The binder covers a patch of the bacterial Cys-tRNA(Pro)/Cys-tRNA(Cys) deacylase where a strand, several loops and short helical stretches meet. Leucine and methionine side chains lie here among charged residues and exposed backbone.

Target sequence: MTPAINLLKKLKIPHKLYPYECEAHDDFGKHAATQLGLPEAQVFKTLVAHHDKQAVVAIVPSSGMCSLKQLAKATGLKKVEMMKPAEAEKLTGYKVGGISPLAQKKLLPTVLDESALQFDEILVSGGKRGLSVGVAPQDMLTLMKWIAAPIGEE

Starting binder, a 91-residue minibinder: SREEIERERRRLLRFILRFMRRRIPGGANREGVREFLEELEEEFRGNPRYRRLARFLRRQLERREFESLEEMEEALRQLVRDFFYQLMMFI

Co-folded model of the target and the binder:
């Protein structure tokens, strides 16, 4: 069990496991959506950004990008830039391709793109390559204190 | 691969900077920046990833102006890095 799944079980948060086959060099989010027969807009990727030593987490559709302006606005930072992948691994405790927004080593301000609220279930990384987890976005807002904001873009 | 993505990032950045210098040789007011971004997006129409990069740059810069080309180059370098880090984070 990954830390993300252990947290969901400990807190008794409804969730569903979505294992998928992955290749080491593939786009894991797009690959998961294809194998599971789900829209890419329902599968979300986890990004880490920062300003100086202040890190924040962005959760946006795997089909899109994160707006750095909107992320900064949603977190009260003057500006943000993407964290280098190796640094994001060290900070979160996960490996690239399997970075979950759940149960990271540090509790960081976490922003979920508003498009998630269109779905009863969204998929995020389960904390390792080849595993996604489905959760209700409303549960994430109320129980994990994620911030909803319009941070996703095409 | 990671090295291929880094090579693509460097090549694409060089192209973007040359494209900018040919169009805004003396510095960049808001209209000059906007026009450059529109032309870049048109130049990249034929490549979905490059078109997405151009749109990302436009959204980040669309109301900005720069005191010098050097300032604009620095912003473009950082934003191109930000775009490719988003790709690498999920590969």
């Amino acid at each position: 069990m990954t830390p993300a799944i252990n947290l969901l079980k400990k807190l008794k948060i409804p969730h569903k496991l979505y294992p998928y086959e992955c290749e080491a060099h593939d786009d894991f989010g797009k690959h998961a959506a294809t194998q599971l027969g789900l829209p890419e807009a329902q599968v979300f990727k986890t990004l880490v950004a920062h300003h100086d030593k202040q890190a924040v987490v962005a959760i946006v559709p795997s089909s899109g990008m994160c707006s750095l302006k909107q992320l900064a606005k949603a977190t009260g930072l003057k500006k943000v830039e993407m964290m280098k992948p190796a640094e994001a691994e060290k900070l979160t405790g996960y490996k690239v391709g399997g970075i979950s927004p759940l149960a990271q080593k540090k509790l960081l301000p976490t922003v979920l793109d508003e498009s998630a609220l269109q779905f009863d279930e969204i998929l995020v990384s389960g904390g390792k390559r080849g595993l996604s987890v489905g959760v209700a976005p409303q549960d994430m807002l109320t129980l994990m204190k994620w911030i909803a904001a319009p941070i996703g873009e095409e | 691969s990671r090295e291929e993505i880094e090579r693509e990032r460097r090549r694409l950045l060089r192209f973007i900077l040359r494209f900018m210098r040919r169009r805004i040789p003396g510095g960049a007011n808001r209209e000059g920046v906007r026009e450059f971004l529109e032309e870049l997006e048109e130049e990249f129409r034929g490549n979905p990833r490059y078109r997405r990069l151009a749109r990302f740059l436009r959204r980040q810069l669309e109301r900005r102006e720069f005191e010098s080309l050097e300032e604009m180059e620095e912003a473009l370098r950082q934003l191109v890095r930000d775009f490719f880090y988003q790709l690498m984070m999920f590969i």

The binder meets this surface mainly with its third and fourth helices. All structures and binding outcomes here are computed, not measured. Each variant is compared with the working design, the best so far, which is initially the starting binder.

## Variant 1

Arg59→Lys + Tyr85→Asp + Ile91→Val has a predicted outcome of greatly reduced affinity. Lys59 loses arginine's hydrogen bond to the backbone of target Glu154. Asp85 keeps tyrosine's contact with target Met82 but not those with Lys84 and Pro85, while Val91 settles against target Lys45. Lost packing may matter, but no single mutation can be blamed.

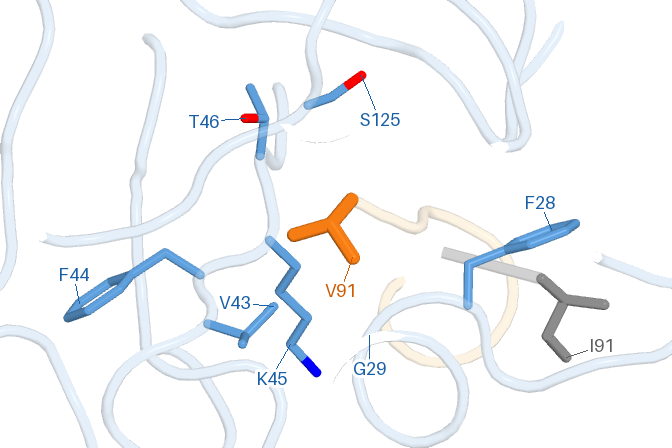
Ile91→Val near target Phe28 and Lys45, with the old binder laid onto the new pose, the old side chain gray, the new orange and target residues blue. The close-ups each come from a single predicted structure, whose polar contacts are dashed; the text follows the consensus of the predictions, so the two can differ.

## Variant 2

The predicted effect of Met88→Gln on binding is neutral. Both side chains rest against target Pro85, suggesting that this contact does not require a nonpolar residue. The working design keeps methionine.

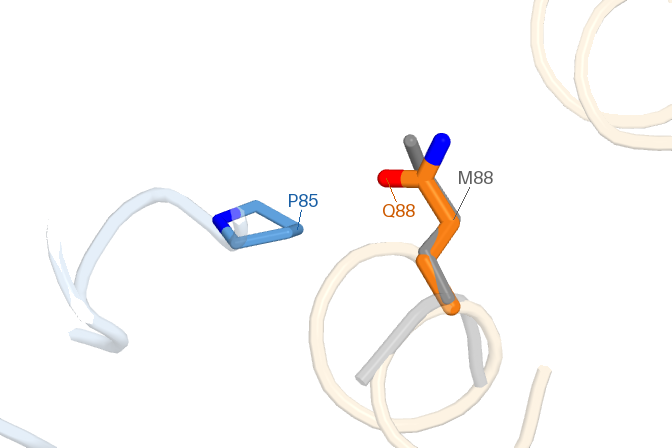
Met88→Gln beside target Pro85.

## Variant 3

Gln86→Lys is predicted to make the binder far less potent. In the fourth helix, Gln86 nestles among target Leu47, Met65, Cys66 and Met82 and hydrogen-bonds to the Cys66 backbone. Lysine yields no reliable pose, perhaps because a charge cannot replace the neutral amide in such greasy surroundings.

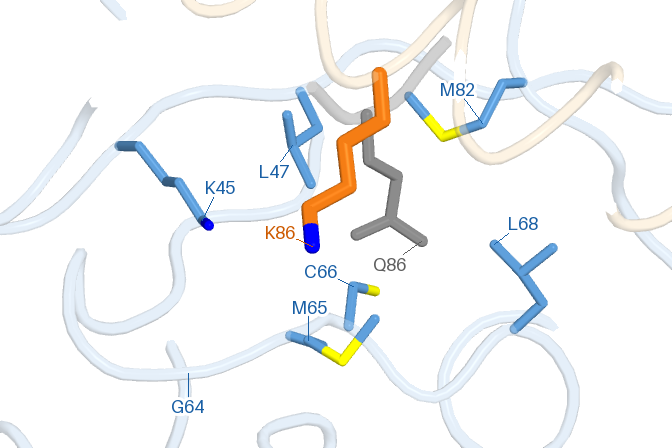
Gln86→Lys among target Leu47, Met65, Cys66 and Met82.

## Variant 4

Per the model, Tyr85→Leu probably leaves target recognition intact. Leucine still touches target Met82 and Pro85, though it loses Lys84, and binder Met88 and Met89 shed some packing. The aromatic ring appears dispensable, but with no gain, tyrosine stays.

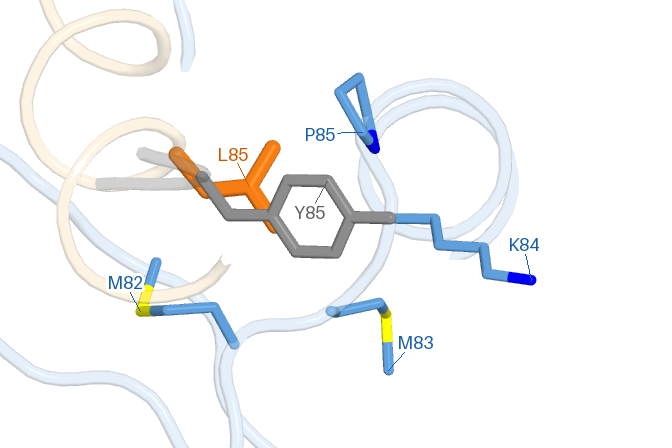
Tyr85→Leu beside target Met82, Lys84 and Pro85.

## Variant 5

Gln86→Leu is expected to leave the binder much less sticky toward the target. As with lysine, no trustworthy pose emerges. Leucine suits nonpolar neighbors, but its side chain cannot hydrogen-bond to target Cys66. Together, the two substitutions suggest that this site needs glutamine's combination of shape and neutral polarity.

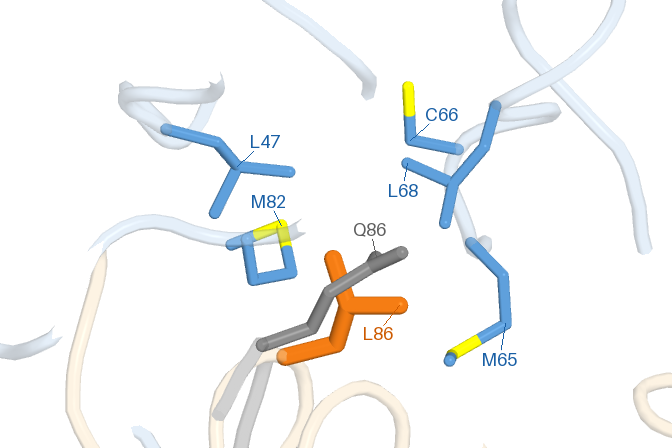
Gln86→Leu among target Leu47, Met65, Cys66 and Met82.

## Variant 6

For Phe56→Lys, the predicted outcome is essentially unchanged affinity. This third-helix position trades packing on target Leu68 for a salt bridge with Glu153. Binder Arg59 loses its contacts while Met89 and Phe90 gain some, so the changes may offset one another. Phenylalanine stays.

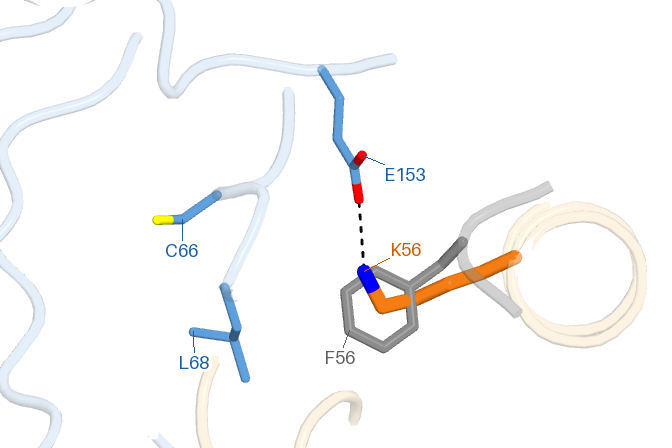
Phe56→Lys near target Leu68 and Glu153.

## Variant 7

The computed effect of Asp82→Pro is a large reduction in binding. Despite the nearby like charge of target Glu81, aspartate packs against that residue, Leu68 and Met82, and hydrogen-bonds to the Met82 backbone. Proline loses the bond, only grazes the surface and may distort the fourth helix. Several third-helix contacts also disappear.

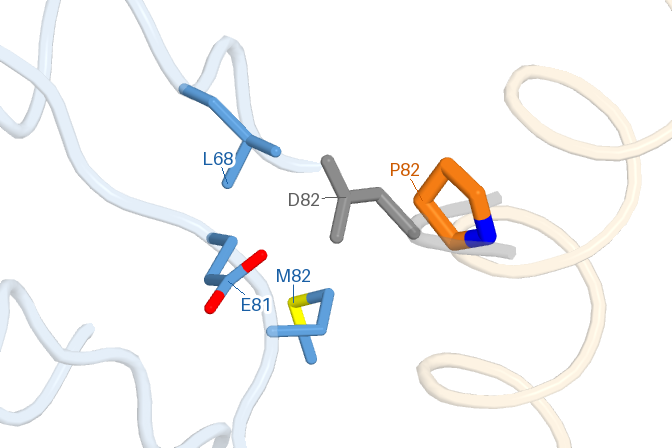
Asp82→Pro near target Leu68, Glu81 and Met82.

## Variant 8

Arg2→Leu + Phe83→Trp + Tyr85→Phe renders the binder far less potent in the prediction. Position 2 remains marginal, Trp83 still meets target Met65, and Phe85 keeps tyrosine's partners while adding target Met83. Despite new polar contacts elsewhere, binder Arg52, Phe56 and Arg59 each lose a contact. The bulkier tryptophan might shift the helices, but its effect is not isolated.

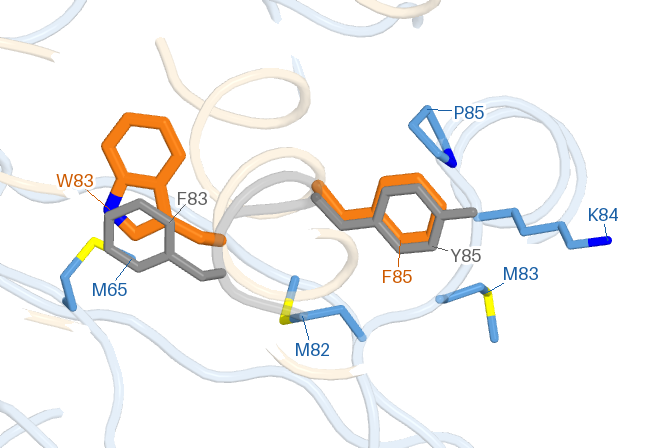
Tyr85→Phe + Phe83→Trp against target Met65 and Met82 through Pro85.

## Variant 9

According to the model, Arg59→Met + Asp82→Tyr + Phe90→Val probably impairs recognition severely. The original residues touch the target around Glu153, Met82 and Phe28, respectively, and the variant has no dependable pose. Losing aspartate's backbone hydrogen bond is one plausible cause among three simultaneous changes.

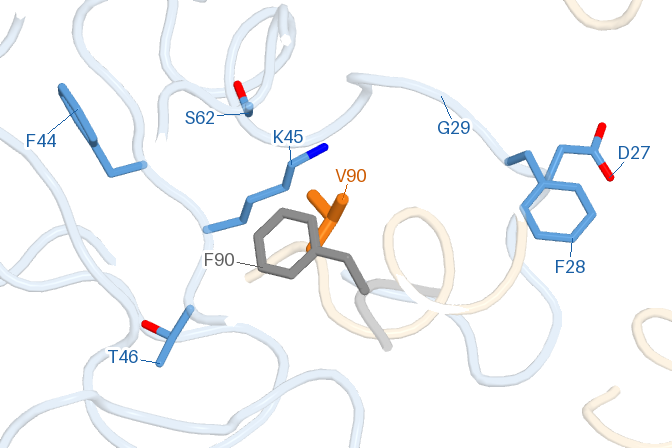
Phe90→Val near target Phe28, Gly29 and Lys45.

## Variant 10

Asp82→Trp makes the binder much less sticky, by prediction. Tryptophan reaches target Leu47, Ala49 and Cys66 and hydrogen-bonds to the Cys66 backbone. However, the bond to target Met82 goes, as do contacts made by binder Phe56, Arg59 and Gln78. Every replacement tried here is in a weaker variant, suggesting that aspartate's compact polar fit matters more than extra packing.

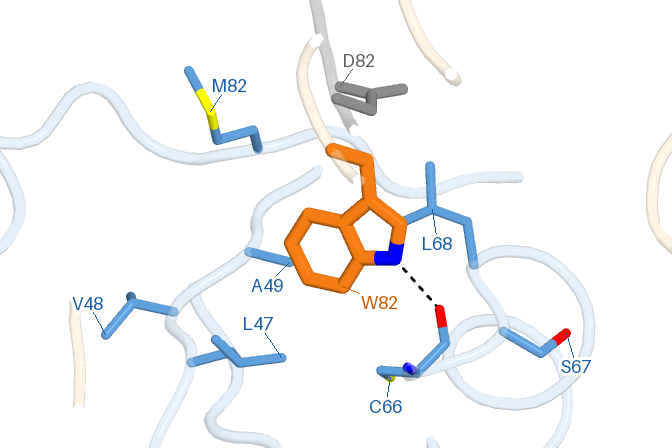
Asp82→Trp among target Leu47, Ala49, Cys66, Leu68 and Met82.

## Variant 11

With Phe56→Met, the predicted outcome is no appreciable change in affinity. Methionine gives up target Leu68 and merely brushes Glu153. Since it forms no compensating salt bridge, the simpler reading of both substitutions here is that the ring contributes little. The working design is unchanged.

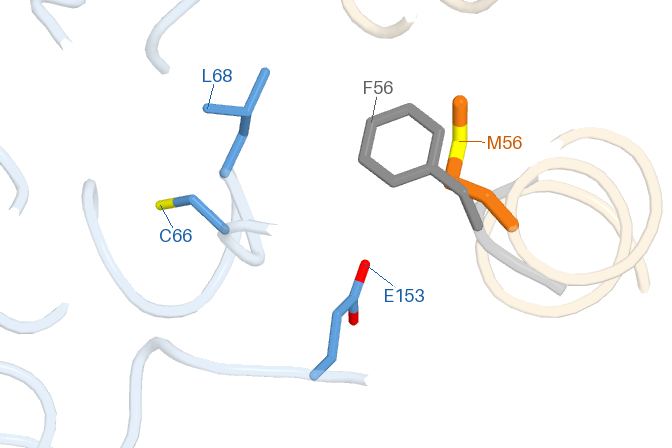
Phe56→Met near target Leu68 and Glu153.

## Variant 12

The predicted effect of Gln60→Glu, judged against the working design, is a large improvement. From the third helix, glutamine only skims target Ser67 through Lys69. Glutamate packs on Leu68 and hydrogen-bonds to the backbone of both Leu68 and Lys69. Its own backbone and that of binder Glu62 also bond to Lys69.

A carboxylate is a strong acceptor for backbone NH groups, which are often exposed at the start of a helix, as these target residues are. That probably outweighs the like charge of nearby target Glu153. Glu60 joins the working design.

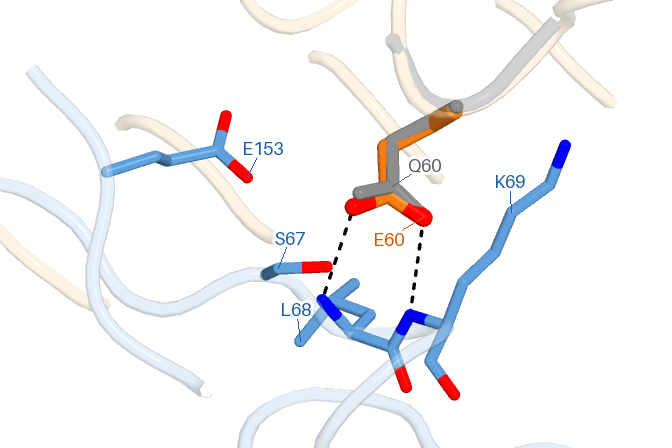
Gln60→Glu beside target Ser67, Leu68, Lys69 and Glu153.

## Variant 13

Ile5→Leu + Met88→Ile + Phe90→Gly is predicted to make the binder more potent. Position 5 has no lasting target contact before or after, Ile88 still rests on target Pro85, and Gly90 gives up phenylalanine's packing on Lys45. Binder Met89 loses target Ile99 but gains Val48, Met82 and Met83. Removing the ring may let the helix end settle differently, though the credit cannot be divided. All three mutations are carried forward.

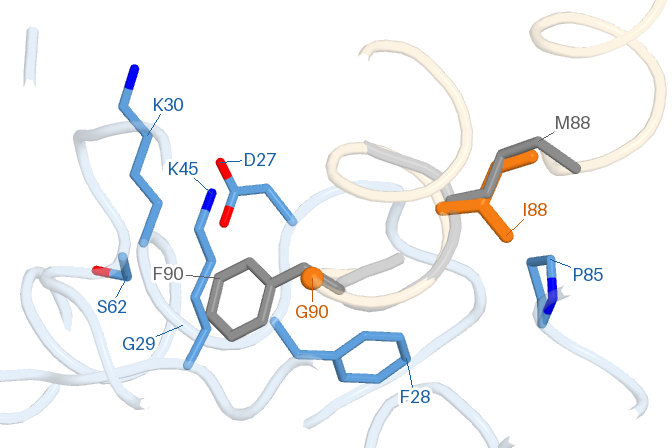
Phe90→Gly + Met88→Ile near target Phe28, Lys45 and Pro85.

## Variant 14

Per the model, Arg23→Gln + Tyr85→Arg + Ile91→Leu probably leaves recognition as it was. Loop position 23 makes no persistent target contact either way. Arg85 preserves most of tyrosine's packing and hydrogen-bonds to the backbone of target Met82. Leu91 keeps the backbone bond to target Phe28, losing packing there but adding a bond to Arg129. None of the three is adopted.

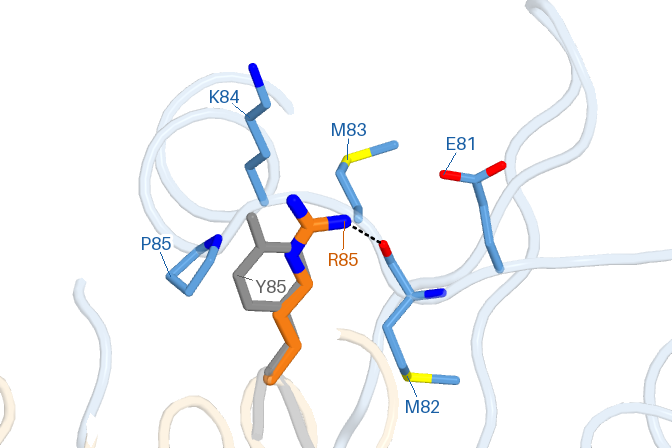
Tyr85→Arg beside target Met82, Lys84 and Pro85.

## Variant 15

Arg59→Asn is expected to leave the binder no more or less sticky. A hydrogen bond replaces the salt bridge to target Glu153, and the binder backbone still bonds to Lys69. A positive charge therefore seems unnecessary here. Arginine stays.

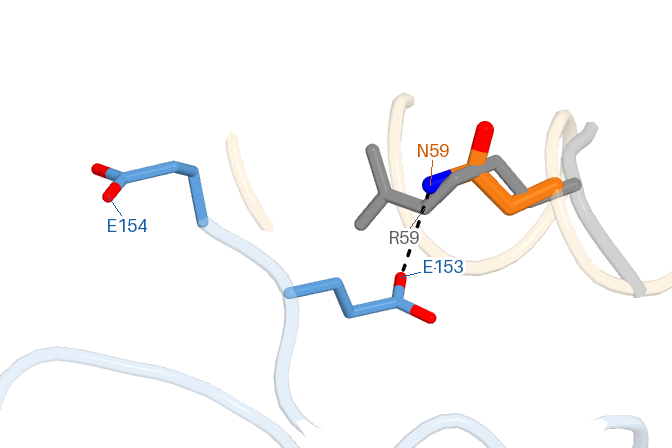
Arg59→Asn near target Glu153 and Glu154.

## The final design

The best design overall is variant 13, carrying Ile5→Leu + Gln60→Glu + Met88→Ile + Phe90→Gly. Its modelled interface is confident, and its predicted binding is far better than the starting binder's.

Final sequence: SREELERERRRLLRFILRFMRRRIPGGANREGVREFLEELEEEFRGNPRYRRLARFLRRELERREFESLEEMEEALRQLVRDFFYQLIMGI

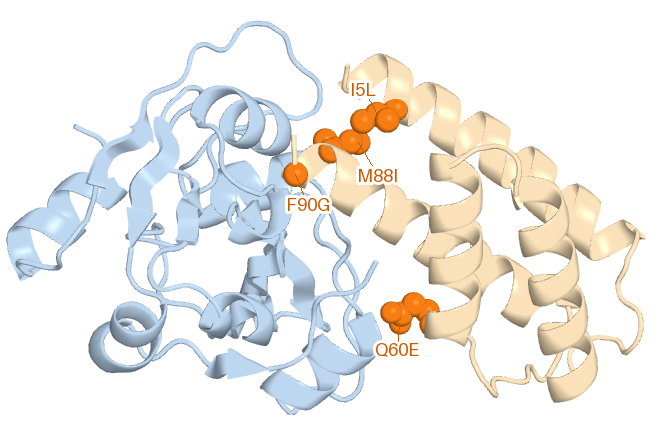
The whole final complex, with the target pale blue, the binder pale orange and side chains that differ from the start as orange spheres.

## What this target wants

The predictions favor polar side chains that pair with the target's backbone: binder Glu60 with Leu68 and Lys69, Asp82 with Met82, and Gln86 with Cys66. Around these, binder Phe83 and Met89 supply nonpolar packing, although neither is varied alone.

Binder positions 56, 59 and 88 appear more forgiving. Position 85 tolerates leucine or, alongside other mutations, arginine, both able to reach target Pro85. Position 90 needs no aromatic ring, at least in the final combination.

The predictions argue against lysine or leucine at binder position 86, and proline or a bulky aromatic at 82. They also caution against removing an acid just because another lies nearby, or trading a well-placed backbone hydrogen bond for extra packing.